Engineer: This site on a DUF2218 domain-containing protein from an unclassified Schaalia mixes greasy side chains with histidines, arginines and acids. How does a nanobody cover the first while satisfying the rest?

The target sequence: MTITSTGTCATSRAARYSKQLVSHMSRRHGGEWDSEADRGYILFPTTRADLKCADDMMTITVEAEDEETATFLEDVIERHLVKFGAKDNLTMQWTRS

The starting nanobody: QVQLVESGGGSVQAGGSLRLSCAASGKTDSIENYGWFRQAPGKEREGVAALDPFFNKAYYADSVKGRFTVSLDNAKNTVYLQMNSLKPEDTALYYCAAWYYSTGTLGRPLFIDYWGQGTQVTVSA

Predicted starting complex, target first:
Amino acid sequence: MTITSTGTCATSRAARYSKQLVSHMSRRHGGEWDSEADRGYILFPTTRADLKCADDMMTITVEAEDEETATFLEDVIERHLVKFGAKDNLTMQWTRS
Amino acid sequence: QVQLVESGGGSVQAGGSLRLSCAASGKTDSIENYGWFRQAPGKEREGVAALDPFFNKAYYADSVKGRFTVSLDNAKNTVYLQMNSLKPEDTALYYCAAWYYSTGTLGRPLFIDYWGQGTQVTVSA
Repeated sequence: MTITSTGTCATSRAARYSKQLVSHMSRRHGGEWDSEADRGYILFPTTRADLKCADDMMTITVEAEDEETATFLEDVIERHLVKFGAKDNLTMQWTRS
Repeated sequence: QVQLVESGGGSVQAGGSLRLSCAASGKTDSIENYGWFRQAPGKEREGVAALDPFFNKAYYADSVKGRFTVSLDNAKNTVYLQMNSLKPEDTALYYCAAWYYSTGTLGRPLFIDYWGQGTQVTVSA
């Protein structure tokens, strides 16, 4: 069973924060940010998060094998994003499908 | 490739103190959190204390708040657990743990990246 969760965050600095997030969170299992395409990914042991930016919006999609892992990924990703973008008071909205 | 080695366990009477140490070695530069877990016979491993230098916070289980203090010596890459006012219920095998991504909590065993071998703490009445 696979749970898909999609997070969105509106900010005029979406690409900058996305790049910072990928750079930081890719240090353990890998990931890359493509500044020309404004998209990238972060690897986790059993899955990945995909990131894209358009129209001052960051969209992050995670796949997880169960609800506990989905919640972990949402929490970890959002916590780091909020810290990096603290001066902009960032928040994320997550939708499970 | 991180190794964690605990020391400082032992036997002490109730009301006493012990200080546990956990030496971390290897590629520790990506570690965001260190913490301590404990497991008594017949019970599940439970979080005791966690240190989150990246977010500048520390977390404690309700049962140890005010008695235990977690700290980090960056120069030695060593995590400490100062245990004061020990009770017989604190008797357990204590494990050092490390993980890459801050969770803002004591950590959960499923998401811990590295474990130590454990050091025994025995508190007699």

Analyst: All structures and outcomes here come from computed models of the interface, not measurements. Numbering runs sequentially along each chain, without an antibody scheme. Initially, CDR1 and CDR2 meet target His24 and His80, while CDR3 stretches from target Arg28 to Phe72.

Engineer: What do S30D, P53L, F55H and T103S do to the binder?

Analyst: This variant comes out ahead in the prediction and becomes the parent. In CDR1, Asp30 turns a glancing contact with target Arg27 into a salt bridge. In CDR2, His55 gives up phenylalanine's packing on target His80 but hydrogen-bonds to the Arg79 backbone. Binder Leu53 makes no lasting contact, and Ser103 stays on target Phe72. The new polar pairings plausibly help.

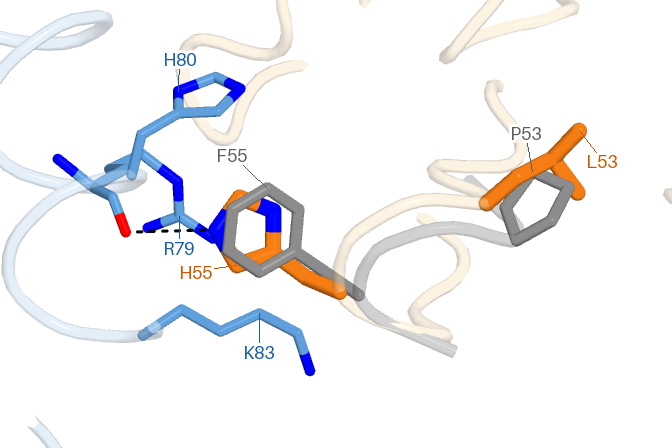
F55H and P53L near target Arg79, His80 and Lys83, with old side chains gray, new ones orange and target residues blue. Only one of the repeated predictions is pictured each time, with dashes for its possible hydrogen bonds; the text goes by what most predictions agree on, which may be fewer bonds.

Engineer: And L106F, R108P and L110A in CDR3?

Analyst: The prediction puts them ahead, so they carry forward. Pro108 trades arginine's hydrogen bond to the target Glu68 backbone for packing against Glu68 and Phe72. Binder Phe106 and Ala110 contribute little directly, but Tyr101 now reaches target His29 and Phe72, and Phe111 reaches target Phe44. Proline may help shape the loop.

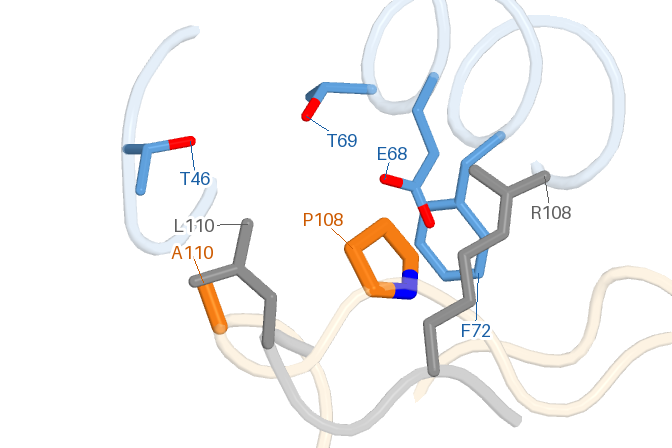
R108P and L110A near target Thr46, Glu68, Thr69 and Phe72, with the old binder laid onto the new pose.

Engineer: What about F54L, G107I and F111Y?

Analyst: They come out far behind, with no reliable pose. In the parent, Phe54 lies against target His24, His80, Lys83 and Phe84, Gly107 grazes target Phe72, and Phe111 covers a largely nonpolar patch around target Phe44 and Leu73. Any of these changes could be responsible.

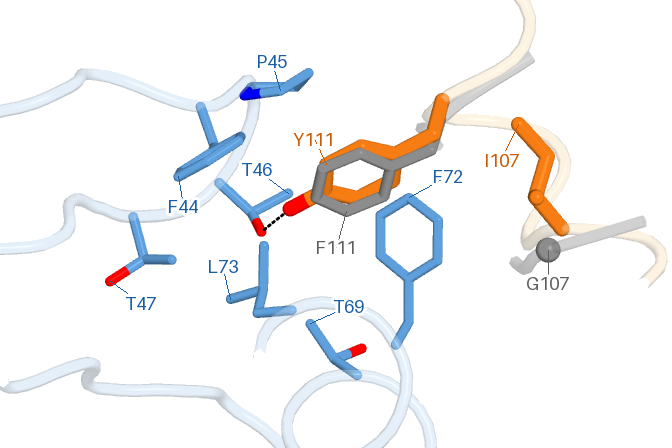
F111Y and G107I near target Phe44, Thr46, Phe72 and Leu73.

Engineer: How do Y100D and G104D fare?

Analyst: They come out about level, and the parent stays. Asp100 adds a salt bridge to its predecessor's packing on target Arg28, and Asp104 pairs with target Arg79, which glycine only brushes. However, binder Tyr101 leaves target Met25 and His29, and binder Lys57 nears the like-charged Arg79, perhaps cancelling the gain.

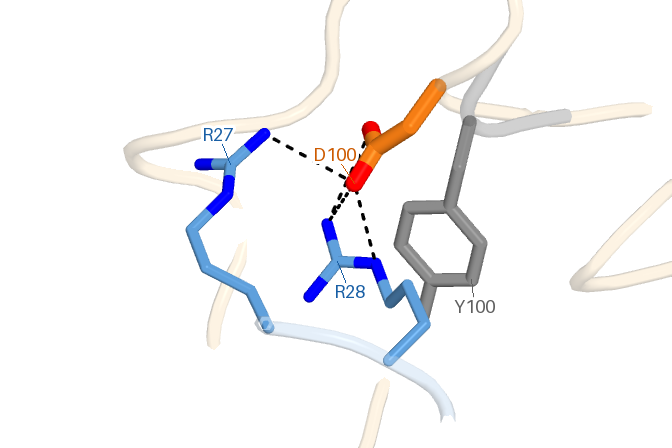
Y100D beside target Arg27 and Arg28.

Engineer: What happens with T105S, P109K and F111Y?

Analyst: This variant comes out ahead and is the new parent. Tyr111 keeps phenylalanine's packing and adds hydrogen bonds to the side chain and backbone of target Thr46. Ser105 only skims target Phe72, and Lys109 has no regular partner, so the hydroxyl at 111 is the likeliest contributor. That also points to F54L or G107I in the earlier loss.

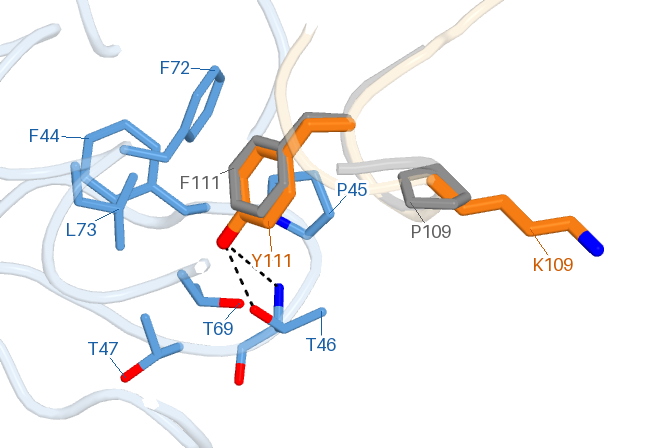
F111Y and P109K, with target Phe44, Pro45, Thr46 and Phe72.

Engineer: Take E32L, H55P, Y101E and P108V.

Analyst: They fall far behind, and the model cannot place the binder confidently. Leucine cannot make Glu32's hydrogen bonds to target His24 and His80, and glutamate puts charge where Tyr101 covers target Met25, Phe44 and Val76. Binder contacts at 55 and 108 are also at stake, so blame is unresolved.

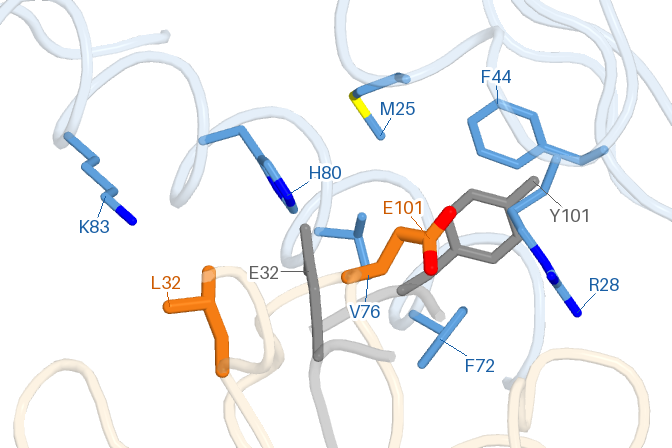
Y101E and E32L among target Met25, Phe44, Val76 and His80.

Engineer: And D30E, Y100V, G107N and Y111N?

Analyst: The prediction leaves them far behind. Glu30 shifts the salt bridge from target Arg27 to Arg28, Val100 loses tyrosine's hydrogen bond to that Arg28, and Asn107 gains one to target Glu68. Asn111 retains only target Phe72 from the ring's broad footprint, probably the main cost.

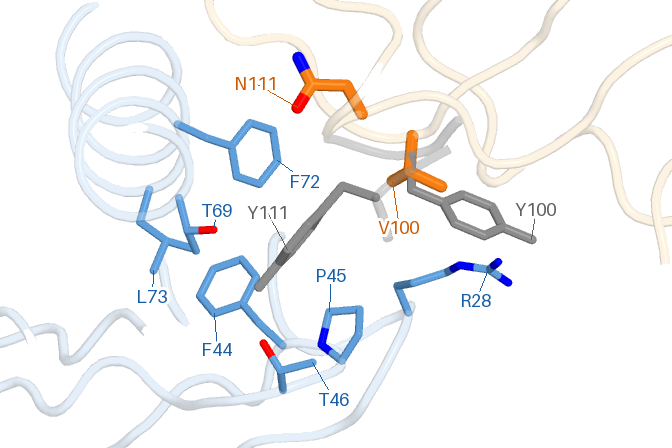
Y111N and Y100V with target Arg28, Phe44, Thr46 and Phe72.

Engineer: What of F54R, H55E, Y101R and P108V?

Analyst: These come out far behind, lacking a dependable pose. Arginine at 54 would bring positive charge toward target Lys83, and at 101 into a mostly nonpolar patch. Either could hurt, as could replacing binder His55 on target Arg79 or binder Pro108 on target Phe72.

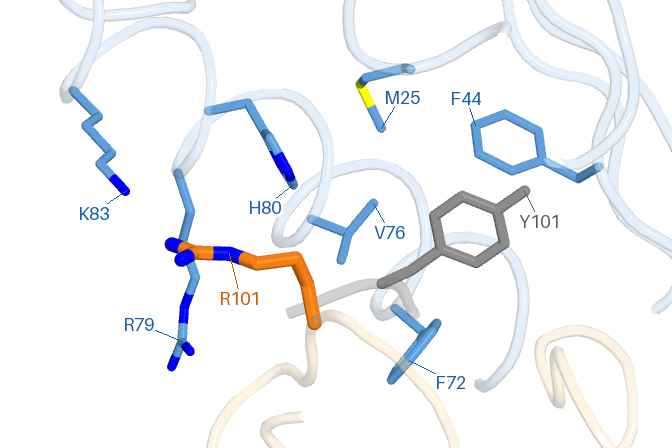
Y101R amid target Met25, Phe44, Phe72 and Val76.

Engineer: How about S102G with P108F?

Analyst: The pair lands far behind. Gly102 touches the target lightly, like serine, and Phe108 meets the same target Glu68, Thr69 and Phe72 as proline. Binder Tyr101, though, loses target His29 and Phe72. Both changes free the backbone, which may unsettle CDR3.

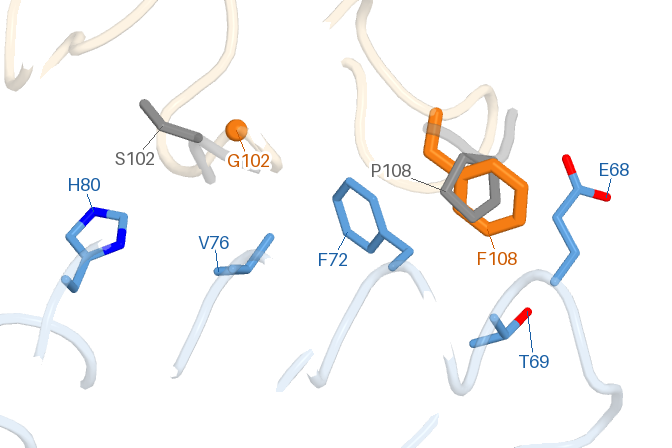
P108F and S102G beside target Glu68, Thr69, Phe72 and Val76.

Engineer: And Y101Q, S103T and G107M?

Analyst: Far behind in the prediction, with no trustworthy pose. Glutamine lacks the ring with which Tyr101 spans target Met25, Phe44 and Val76. Thr103 and Met107 also add bulk near target Phe72, so the cause is uncertain.

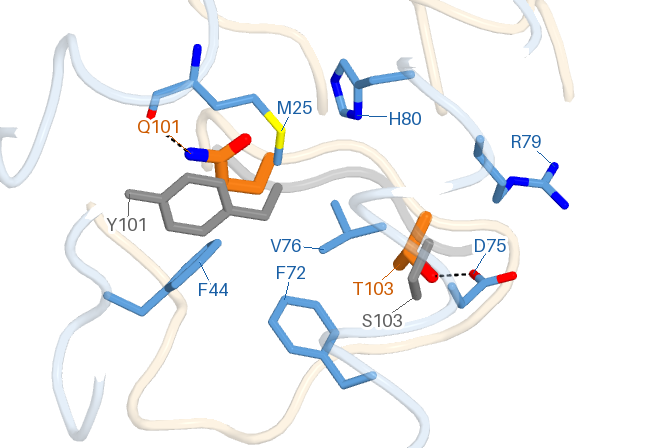
Y101Q and S103T near target Met25, Phe44, Phe72 and Val76.

Engineer: What do Y101H and S102W give?

Analyst: A variant that comes out behind. His101 holds target Met25, Phe44 and Val76 but loses Pro45, Phe72 and the hydrogen bond to His29. Trp102 replaces serine's faint contacts with a backbone hydrogen bond to target Arg79. The smaller ring seems only a partial substitute for tyrosine.

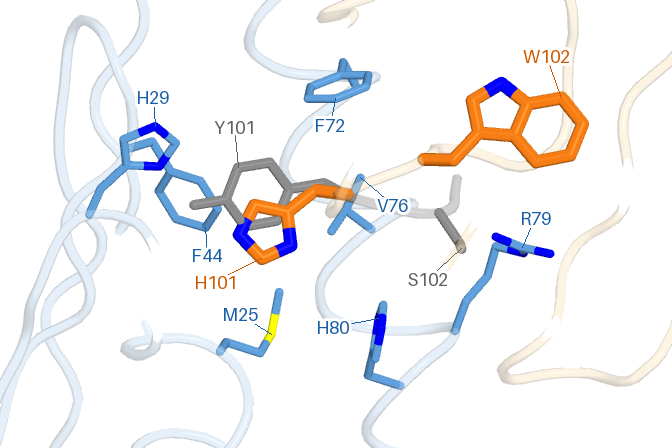
Y101H and S102W with target Met25, His29, Phe44 and Arg79.

Engineer: Consider G107E and D113E.

Analyst: The prediction places them behind. Where glycine only grazes the surface, Glu107 brings its charge near target Glu68, suggesting repulsion. Binder Glu113 remains peripheral, and Tyr111 loses target Thr69.

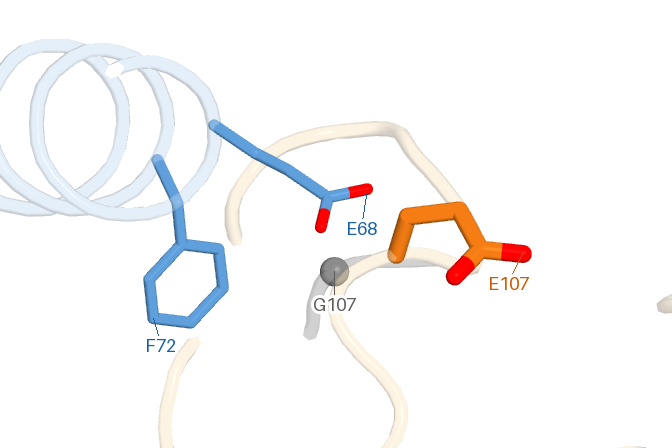
G107E beside target Glu68 and Phe72.

Engineer: What about D30W, E32D and P108Y?

Analyst: They come out behind. Trp30 trades the salt bridge to target Arg27 for packing on Arg28, and the shorter Asp32 reaches target His24 but no longer His80. Tyr108 adds hydrogen bonds to target Thr69, apparently not enough, while binder Tyr111 loses target Thr46 and Thr69 packing.

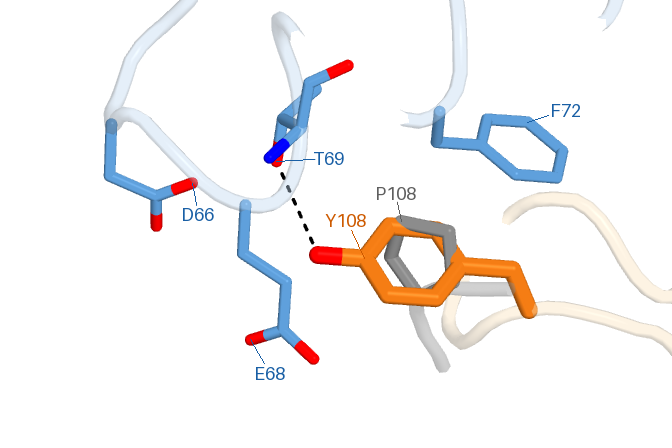
P108Y near target Glu68, Thr69 and Phe72.

Engineer: And D30S, E32D and P108R?

Analyst: This set falls far behind. Ser30 loses the salt bridge to target Arg27, and Asp32 again misses target His80. Arg108 hydrogen-bonds to target Thr69, but binder Tyr101 and Tyr111 both shed packing, as with Tyr108. Proline may help seat those rings.

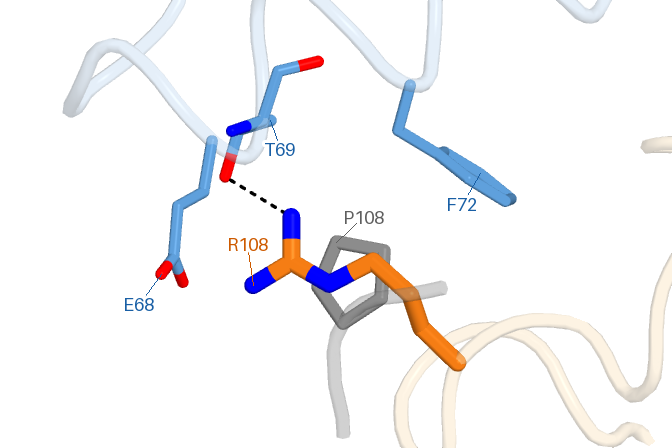
P108R against target Glu68, Thr69 and Phe72.

Engineer: How do H55G and G107A fare?

Analyst: They come out ahead and carry forward. Ala107 packs on target Phe72, which glycine only brushes, so a methyl group seems to fit. Gly55 surrenders histidine's hold on target Arg79, but binder Ser102 now hydrogen-bonds to that arginine. Binder Phe54 loses target Phe84. Neither change can be credited alone.

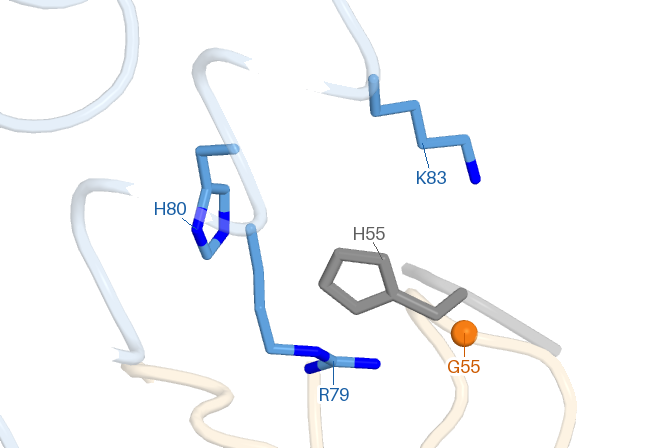
H55G near target Arg79, His80 and Lys83.

Engineer: What happens with Y100F, S103E and G104V?

Analyst: The variant ends up far behind. Phe100 still packs on target Arg28 but cannot hydrogen-bond to it. Glu103 touches more surface than serine, yet sits near the like-charged target Asp75. Val104, like glycine, hardly meets target Arg79. Repulsion and the missing hydroxyl are plausible costs.

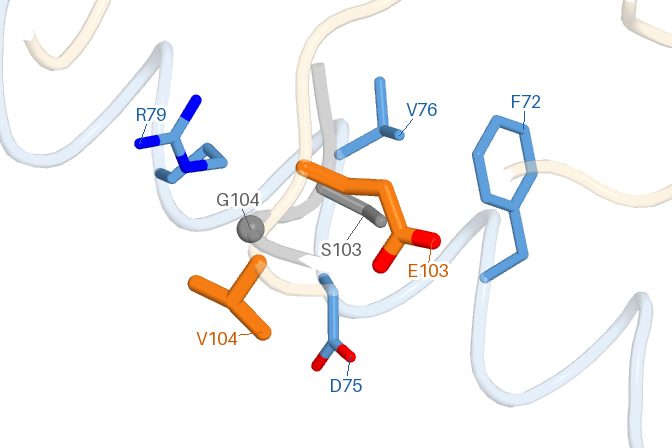
S103E and G104V by target Phe72, Asp75, Val76 and Arg79.

Engineer: And S103T, F106L and Y111F?

Analyst: These reversions come out far behind. Phe111 loses the hydrogen bond to target Thr46 and keeps only Phe72, while binder Tyr101 leaves target His29. Thr103 stays on target Phe72 and adds a backbone bond to Arg79, and position 106 still lacks a partner. Phe111 packs broadly in an earlier parent, so the hydroxyl alone may not explain this.

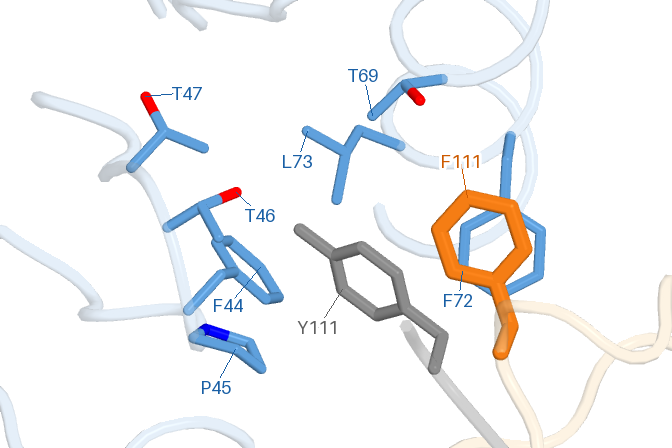
Y111F with target Phe44, Thr46, Phe72 and Leu73.

Engineer: What about Y101W, S102E and Y111V?

Analyst: They trail far behind, with no convincing pose. Tryptophan may crowd Tyr101's site beside target Phe44, valine cannot match Tyr111's reach to target Thr46, and glutamate replaces the serine bonded to target Arg79. Their effects cannot be separated.

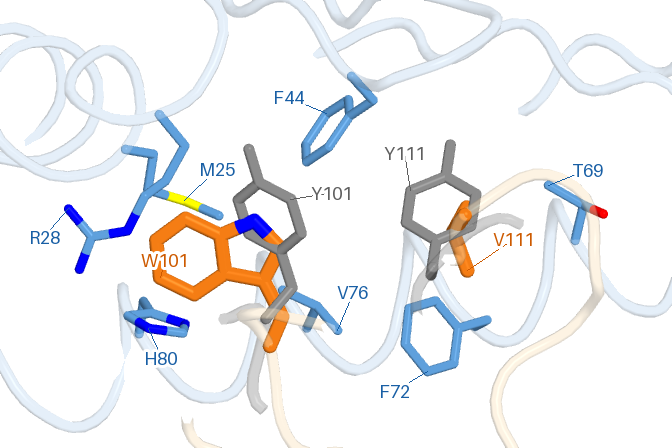
Y101W and Y111V among target Met25, Phe44, Thr69 and Phe72.

Engineer: Which design is best overall?

Analyst: The variant that adds H55G and G107A, which comes out far ahead of the start, with a confidently predicted interface.

Its sequence: QVQLVESGGGSVQAGGSLRLSCAASGKTDDIENYGWFRQAPGKEREGVAALDLFGNKAYYADSVKGRFTVSLDNAKNTVYLQMNSLKPEDTALYYCAAWYYSSGSFAPKAYIDYWGQGTQVTVSA

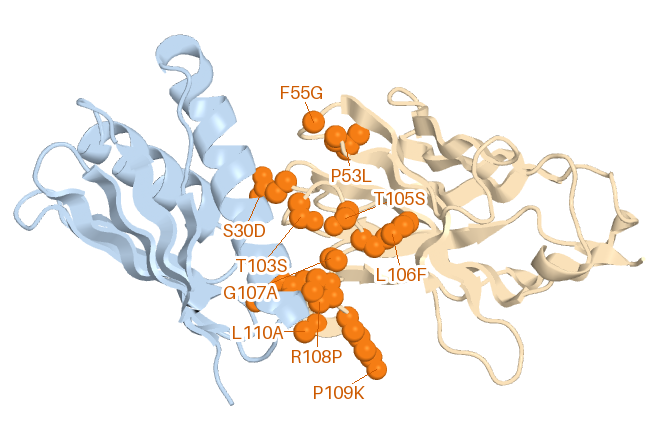
The final complex, with the target pale blue, the binder pale orange and side chains that differ from the start as orange spheres.

Engineer: So what does this target want from a binder?

Analyst: The predictions favor tyrosines at binder 101 and 111, covering the nonpolar surface around target Phe44 and Phe72 while hydrogen-bonding to His29 and Thr46, respectively. Beside them, they favor compact Ser103, Ala107 and Pro108 against target Phe72.

Around that core, they favor binder Asp30 paired with target Arg27, Glu32 reaching target His24 and His80, and Phe54 on target His80 and Lys83. Binder Tyr100 bonds to target Arg28, and binder Asp52 and Ser102 to target Arg79.

They disfavor replacing either core tyrosine or Pro108, shortening Glu32, enlarging 107 beyond alanine, and placing acids near target Glu68 or Asp75. Extra salt bridges need not raise predicted affinity when packing is lost. Because the changes come in groups, each preference remains an inference.